The nanobody covers a mostly nonpolar face of its target, with a few charged residues around it. The target is an antibiotic biosynthesis monooxygenase from Massilia, and the sequence shown may be only one domain of it. Nothing described here has been made or tested in a laboratory: the structures and the binding effects alike are computed predictions.

Target sequence: MTGTAFIITFTTRPEAASDFRAMLENLKRDLPAVAGCRGVSIFRAKDDPAVFTLVEQWDSEQAHKAHIDRLTGSGGWDAIAACLLEPPSGRYVSQL

Starting nanobody: QVQLQESGGGLVQAGGSLRLSCAASGSISKLLFMDWDRQAPGKQRELVATILSSGSAIYADSVKGRFTISRDNAKNTVYLQMNSLKPEDTAVYYCNARVAAGPASFEQYWGQGTQVTVSS

Computed backbone of the complex, before any changes:
């Protein structure tokens, strides 16, 4: 079955960018082991050290939503959100 | 659908103290955390302090050791105790609440702001 991709862009507070990058390095190691995750690619904007984009590959939207529910229940999502200047921009996409 | 009610701002001499409070009400079942930001004349709005659901607090370097954020969960209220105030702390202080709004997203709600003025 064709999976789905989730693309999300985070804009951090300037003072949180270094801590956020460290969180993303841990995520890069840990996310592929999560049920239904096929992999992740993480990018930092070349012109802005506070902007990061993730391209996540999932078996389904349901697998991704289950992961987000677990992250929220563990307090992981609020730790991420506290680093951010503004709400992130994310969407499910298909590969052409 | 989230209302924020701020209080506690005012005029104070350098070295003095103020305590700000912000009460959240309305659709708060998915509230992630609340924080205090400030905006001084001619500067960008900046984080002052936040308190996470774990109880951990994050402070701007310029206020560490002088300001303390705390929370009363029963009242959905956060407080900012500001001690050893300096003229450079003069700003409009804003309460901010972040509420979960879907997969990997949130909505932000801001108070109207309260002026803190520290005279030398």
């Amino acid at each position: 079955m064709t999976g789905t991709a989730f693309i999300i862009t985070f804009t951090t507070r300037p003072e949180a960018a270094s801590d956020f990058r460290a969180m993303l390095e841990n995520l890069k190691r840990d996310l592929p082991a999560v049920a239904g995750c096929r992999g992740v690619s993480i990018f930092r904007a070349k012109d802005d050290p506070a902007v990061f984009t993730l391209v996540e590959q999932w078996d389904s939207e349901q697998a991704h939503k289950a992961h987000i529910d677990r992250l929220t229940g563990s307090g992981g999502w609020d730790a991420i959100a506290a680093c951010l200047l503004e709400p992130p921009s994310g969407r499910y996409v298909s590969q052409l | 659908q989230v209302q924020l009610q701020e209080s506690g701002g005012g005029l104070v001499q350098a070295g003095g103290s103020l305590r700000l409070s912000c009460a959240a009400s309305g659709s708060i079942s998915k509230l992630l955390f609340m924080d205090w930001d400030r905006q001084a004349p001619g500067k960008q709005r900046e984080l002052v302090a936040t308190i996470l659901s774990s109880g951990s607090a994050i402070y701007a370097d310029s206020v560490k050791g002088r300001f303390t954020i705390s929370r009363d969960n029963a009242k959905n209220t956060v407080y900012l105790q500001m001690n050893s105030l300096k003229p450079e702390d003069t700003a409009v202080y804003y309460c901010n609440a972040r509420v979960a709004a879907g997969p990997a997203s949130f909505e932000q709600y801001w108070g109207q702001g309260t002026q803190v003025t520290v005279s030398s």

On the target, Phe6 and Trp77 offer broad nonpolar surface, Ala81 and Ala82 form a shallow stretch of helix, and the loop from Leu84 to Pro88 borders them. Arg13 and Asp78 add charge.

The starting nanobody reaches this face with all three of its variable loops. In CDR1, Leu32 lies against Trp77 and Asp78, and Phe33 against Asp78, Ala81 and Ala82. In CDR2, Ser53 hydrogen-bonds to Asp78 through both its backbone and its side chain. In CDR3, the Arg98 side chain hydrogen-bonds to the backbone of Ala81 and Leu84, Ala104 touches Phe6 and Trp77, and Phe106 spans Ala81 to Pro88. Leu47, from the framework, rests on Arg13.

Each variant below is built on the running best, which at first is this starting design.

## Variant 1: A104L

A104L is predicted to bind more tightly, and it becomes the running best. Ala104 of the binder touches the target's Phe6 and Trp77; Leu104 keeps both and adds Ile68. The likely reason is size: a larger nonpolar side chain covers more of a nonpolar patch. Nearby, Leu47 gains contact with Glu15, including a hydrogen bond from its backbone, while Phe106 loses Pro88.

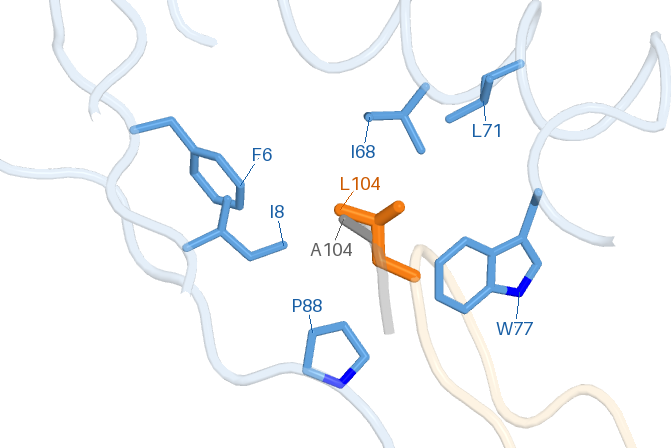
A104L beside target residues Phe6, Ile68 and Trp77, with the old side chain in gray, the new one in orange and the target in blue. Throughout, dashed lines are the polar contacts of just the one model drawn; the text goes by what most predictions agree on, which may be fewer bonds.

## Variant 2: L32Y

With L32Y the binder is predicted to bind more weakly, so Leu32 stays. In the running best, Leu32 only grazes Trp77 and Asp78 of the target, whereas Tyr32 lies firmly against both. The contacts improve while the prediction declines, so they don't explain this result.

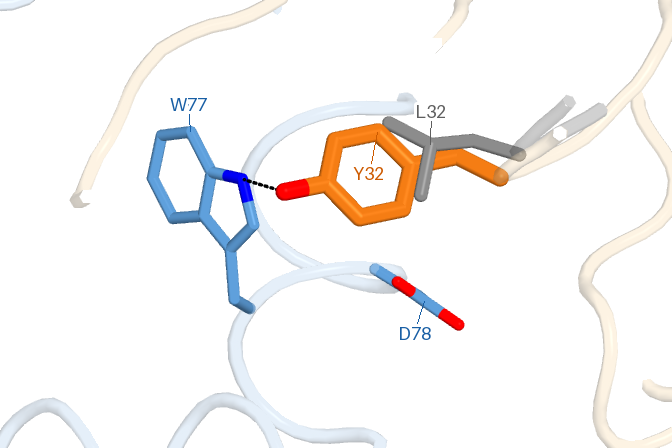
L32Y in CDR1, near target residues Trp77 and Asp78.

## Variant 3: F33Y/S53R

This pair is predicted to bind much more weakly, and neither mutation is kept. Tyr33 still covers Ala81 and Ala82, and its side chain gains a hydrogen bond to the backbone of Ala81. Arg53 replaces the hydrogen bonds of Ser53 with a salt bridge to Asp78, a sensible match of opposite charges. Elsewhere, binder Asn96 loses its hydrogen bond to Arg13. The local gains don't account for so large a drop, and the pair can't show which mutation is responsible.

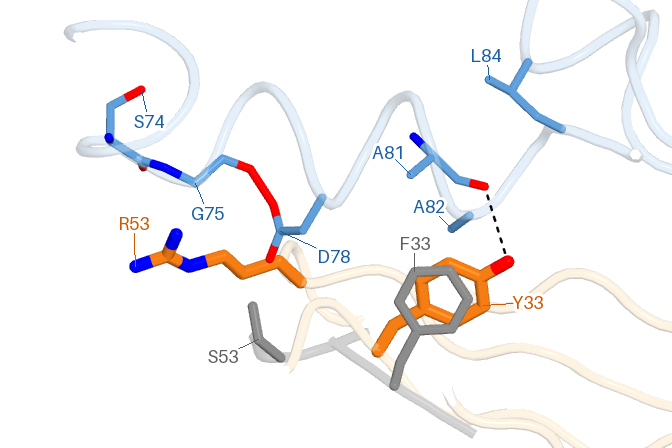
F33Y and S53R, near target residues Asp78, Ala81 and Ala82.

## Variant 4: L104V/Q108I

Much weaker binding is predicted for this variant too, and the running best is unchanged. Val104 is smaller than Leu104 but still touches Phe6, Ile68 and Trp77, and it adds Ile8. At position 108, the Gln side chain hydrogen-bonds to the backbone of Leu85; Ile108 merely brushes Leu85 and Pro87. Losing that polar partner may contribute, since a nonpolar Ile side chain can't replace it, but the two mutations are not separated.

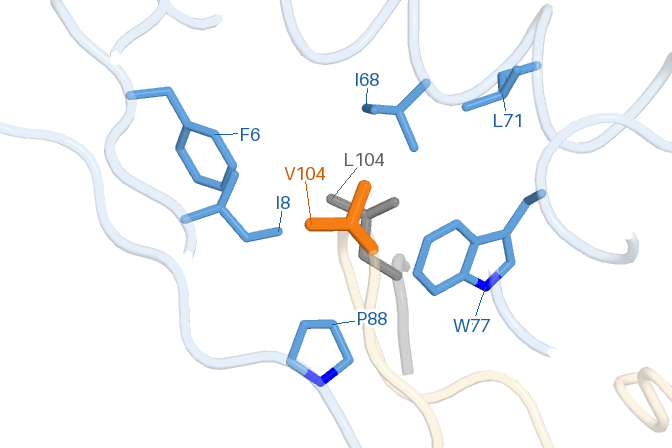
L104V, near target residues Phe6, Ile8, Ile68 and Trp77.

## Variant 5: S105I

S105I, tested alone, is predicted to bind more weakly and is not adopted. Ser105 lightly touches Trp77 and Pro87 on the target. Ile105 keeps only the light touch on Trp77, despite being larger and more nonpolar. The lost contact with Pro87 is so slight that it explains little.

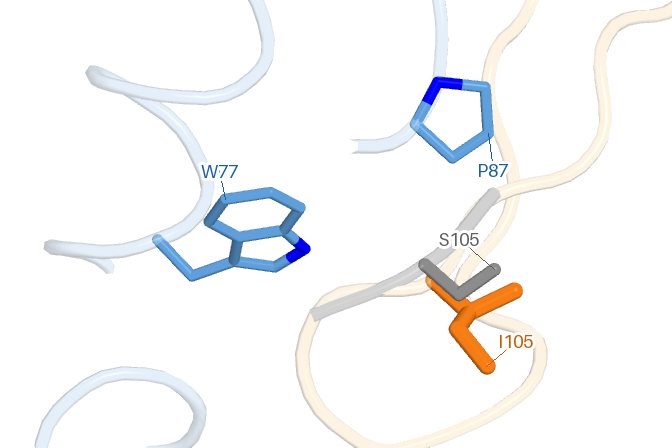
S105I in CDR3, near target residues Trp77 and Pro87.

## Variant 6: F33Y/L104Y

Predicted binding falls sharply with these two Tyr residues, and both are left out. On paper the interface grows: the Tyr33 side chain hydrogen-bonds to Arg13 and to the backbone of Ala81, and Tyr104 holds Phe6, Ile68 and Trp77 while adding Ile8. One possible reason for the drop is that each mutation brings a polar hydroxyl to a largely nonpolar area.

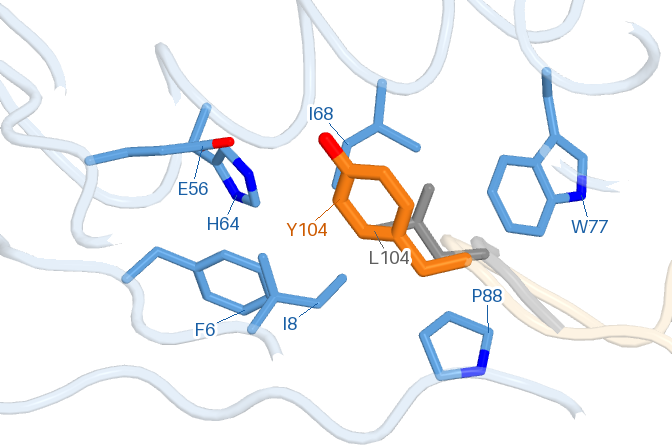
L104Y, near target residues Phe6, Ile8, Ile68 and Trp77.

## Variant 7: F33L/L104F

The model expects weaker binding here, and the running best stands. Leu33 covers Ala81 and Ala82 just as Phe33 does. Phe104 keeps Phe6 and Ile68 and reaches Ile8 and His64, but gives up Trp77. The bulkier ring may therefore trade one good contact for others of less value. The Asn96 hydrogen bond to Arg13 is also lost, and the two mutations can't be judged separately.

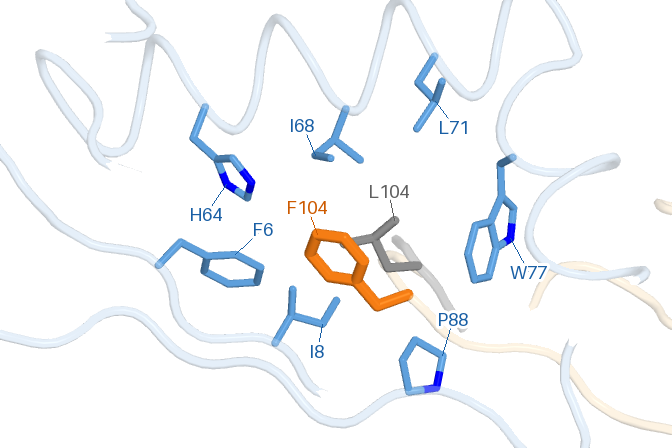
L104F, near target residues Phe6, Ile8, His64 and Trp77.

## Variant 8: L104I/S105E

This variant is predicted to bind more weakly, and Leu104 and Ser105 remain. Ile104 touches the same three target residues as Leu104: Phe6, Ile68 and Trp77. Glu105 grazes Trp77 but no longer Pro87, and Asn96 again loses Arg13. A negative charge gains no evident partner at position 105, which may count against it, though the change of shape at 104 could matter as well.

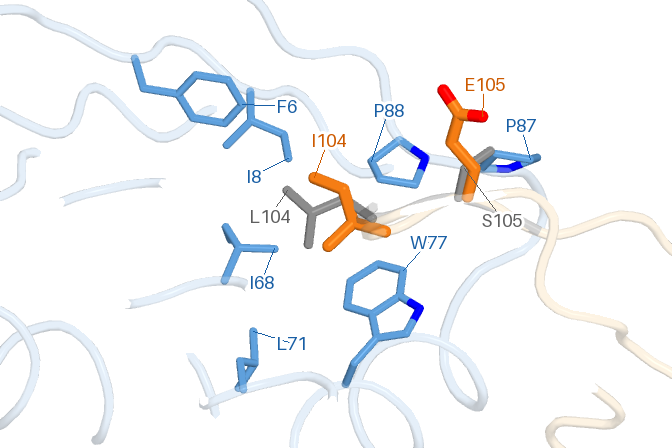
L104I and S105E, near target residues Phe6, Ile68, Trp77 and Pro87.

## Variant 9: F33R/L104M

A large loss of binding is predicted, so neither mutation is carried forward. Before the change, Phe33 lies on Ala81 and Ala82, and Leu104 on Phe6, Ile68 and Trp77. The model can't place Arg33 or Met104 reliably, so their new contacts are unknown. Putting a positive charge where Phe33 met two small nonpolar residues is a plausible problem, but the pair doesn't isolate it.

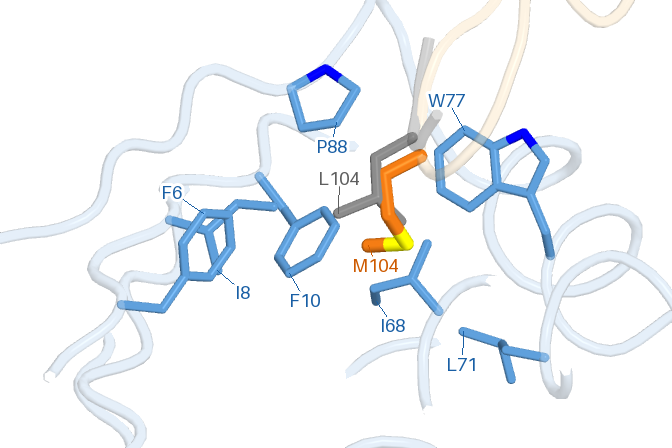
L104M, near target residues Phe6, Ile68 and Trp77.

## Variant 10: I58T

I58T is predicted to bind more weakly, and Ile58 is retained. This CDR2 residue sits at the margin, where Ile58 just reaches the target's Asp19; the smaller Thr58 makes no steady contact. Asn96, far along the chain, also loses its hydrogen bond to Arg13. Whether either change accounts for the result is unclear.

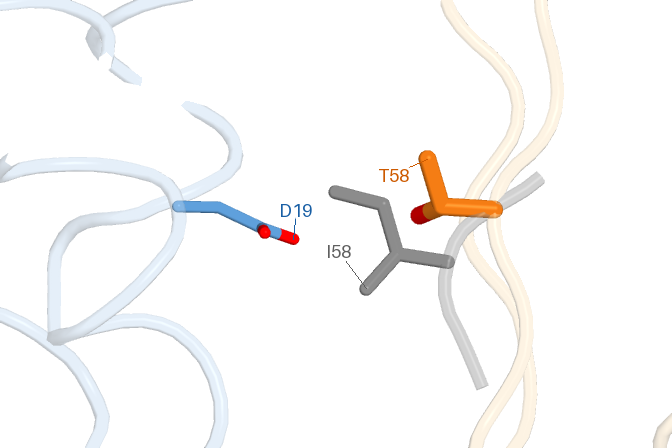
I58T in CDR2, near target residue Asp19.

## Variant 11: L52G/S105R

Here the prediction is for much weaker binding, and the running best does not change. Leu52 of CDR2 lightly touches Asp78 and Ala82, while Ser105 grazes Trp77 and Pro87. Neither replacement is placed with confidence. Gly52 has no side chain with which to cover the target, which may hurt, but Arg105 could equally be involved.

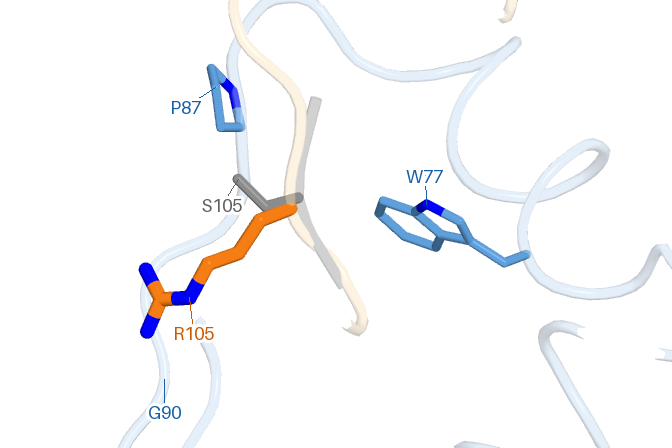
S105R, near target residues Trp77 and Pro87.

## Variant 12: L52I/F106L

These two mutations together are predicted to weaken binding greatly, and both are dropped. Phe106 is a broad contact in CDR3, touching Trp77, Ala81, Leu84, Glu86 and Pro87 on the target. Leu106 is smaller and lacks the aromatic ring, so it probably covers less of that surface. Its modelled position is uncertain, however, as is that of Ile52, and the blame can't be divided.

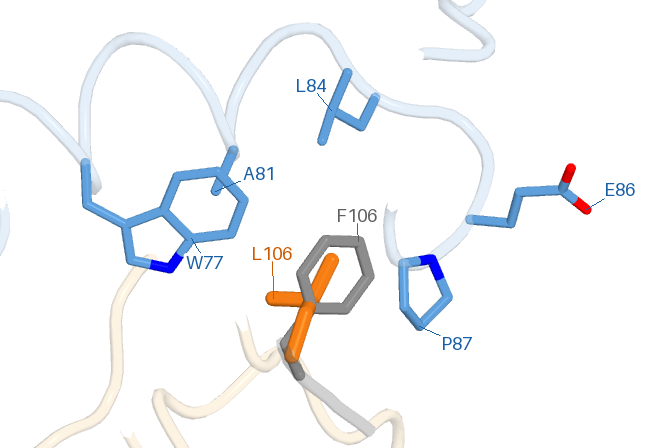
F106L, near target residues Trp77, Ala81, Leu84, Glu86 and Pro87.

## Variant 13: F33V/R98K

This variant is predicted to bind much more tightly and becomes the running best, now carrying Val33, Lys98 and Leu104. Val33 still covers Ala81 and Ala82 with a smaller side chain. Lys98 keeps the side-chain hydrogen bonds to the backbone of Ala81 and Leu84, gains contact with Ala81, and remains close to the like charge of Arg13. The compact Val may suit the shallow alanine surface, but these modest changes don't explain the size of the gain, nor which mutation brings it. The Asn96 hydrogen bond to Arg13 is lost even so.

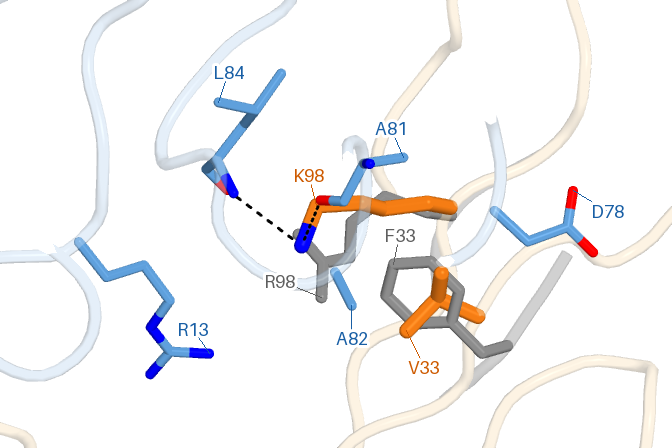
F33V and R98K, near target residues Arg13, Ala81, Ala82 and Leu84.

## Variant 14: Q108R

Q108R is predicted to bind more weakly, leaving Gln108 in place. The Gln108 side chain hydrogen-bonds to the backbone of Leu85. Arg108 keeps that bond, adds one to the backbone of Leu84, and lies against Leu85. Meanwhile, the Leu47 backbone loses its hydrogen bond to Glu15, which may offset part of the gain.

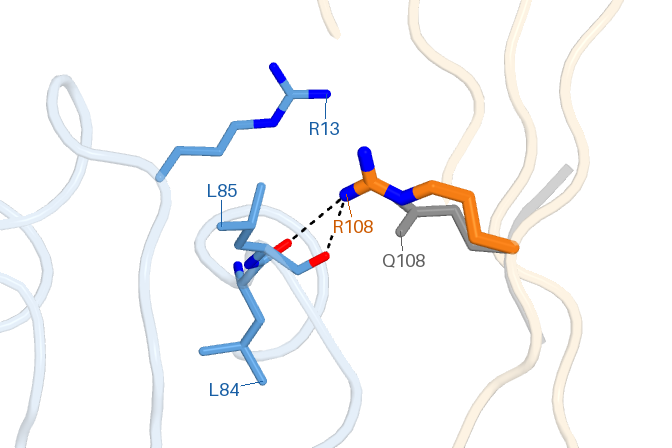
Q108R in CDR3, near target residues Leu84 and Leu85.

## Variant 15: L52Y

Predicted binding drops sharply with this single mutation, and Leu52 is kept. In the current running best, Leu52 rests on Ala79. Tyr52 moves to Ala82 instead, and binder Val33 loses its contact with Ala81. The larger aromatic side chain probably crowds its neighbours.

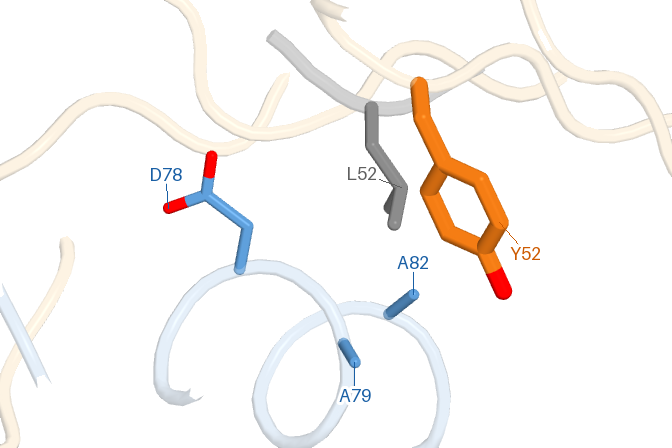
L52Y in CDR2, near target residues Ala79 and Ala82.

## Variant 16: L32W/S105N

The pair is predicted to bind more weakly, so the running best is unchanged. Trp32 keeps Trp77 and Asp78, adds Ala81, and its side chain hydrogen-bonds to Asp78. Asn105 touches Trp77 and Pro87 as lightly as Ser105 did. In exchange, Val33 loses Ala81, and Lys98 loses its hydrogen bond to the Ala81 backbone. The bulk of Trp32 may disturb these neighbours.

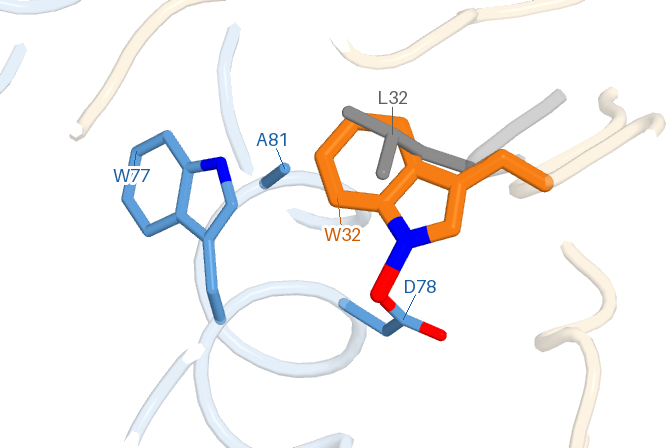
L32W, near target residues Trp77, Asp78 and Ala81.

## Variant 17: L31I/S53R

This variant is predicted to bind more tightly, and the running best takes on both mutations. Position 31 has no steady target contact before or after. At position 53, the Ser side chain's hydrogen bond to Asp78 gives way to a salt bridge from Arg53, and that pairing of opposite charges is the likelier source of the gain. L31I was not tested alone, so its share is unknown.

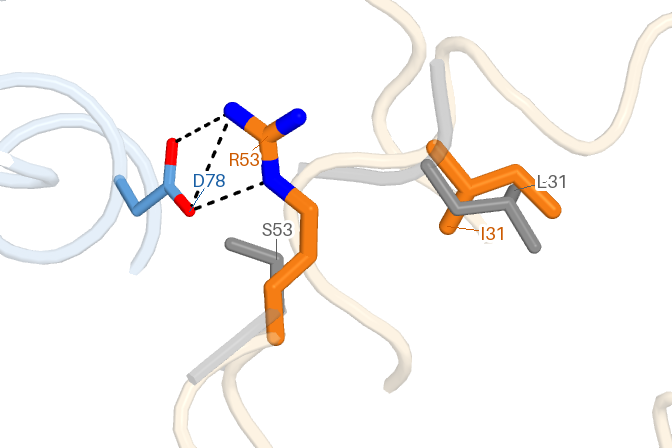
L31I and S53R, near target residue Asp78.

## Variant 18: S105F

S105F is predicted to bind about as tightly as the running best, so Ser105 stays. Phe105 lies against Pro87, which Ser105 only grazes, but its light touch on Trp77 disappears. The extra nonpolar contact seems to bring no net benefit.

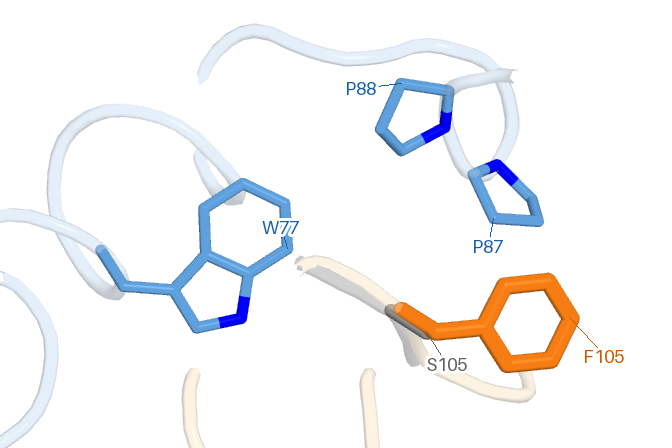
S105F in CDR3, near target residues Trp77 and Pro87.

## What this surface wants from a binder

The best design overall is the one reached with L31I/S53R. It differs from the start by L31I, F33V, S53R, R98K and A104L, and is predicted to bind much more tightly.

Final nanobody: QVQLQESGGGLVQAGGSLRLSCAASGSISKILVMDWDRQAPGKQRELVATILRSGSAIYADSVKGRFTISRDNAKNTVYLQMNSLKPEDTAVYYCNAKVAAGPLSFEQYWGQGTQVTVSS

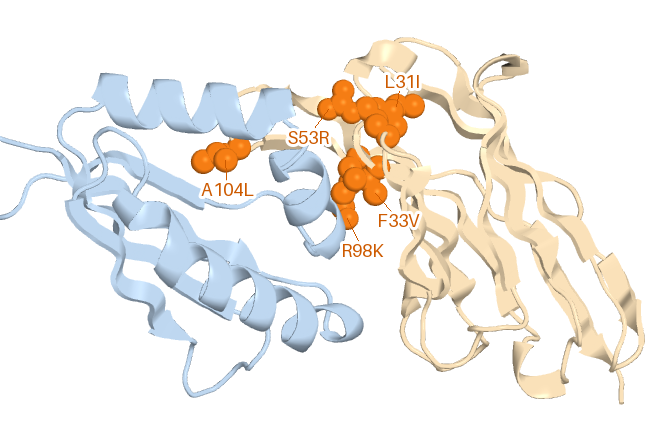
The whole final complex, with the target in pale blue, the binder in pale orange and the side chains that differ from the start as orange spheres.

The predictions favor a medium-sized nonpolar side chain at position 104, facing Phe6, Ile68 and Trp77. Leu beats Ala in a direct comparison; Val, Ile, Met, Phe and Tyr all appear in weaker variants, but always beside another mutation. At position 33, over Ala81 and Ala82, compact Val belongs to the most improved pair, while Tyr, Leu and Arg occur only in weaker ones. None was tested alone.

Polar groups seem to help where they have a clear partner. Arg53 can pair with Asp78, though it fell short alongside F33Y and succeeded alongside L31I in a later background. Lys98 and Gln108 hydrogen-bond to the backbone of the target's 81–85 stretch, and replacing Gln108 with Arg weakened predicted binding despite added contacts. Asp35 and Asp37 form salt bridges with Arg13 in the final model, but were never varied.

Phe106 is best left as a broad aromatic contact, with the caution that its one replacement came with L52I. Leu is also favored at positions 32 and 52: Tyr alone weakened both, most severely at 52. Position 105 offers little, since Ile was weaker and Phe made no real difference. The broader warning is that adding bulk or contacts is not enough here; several variants gained both and were still predicted to bind more weakly.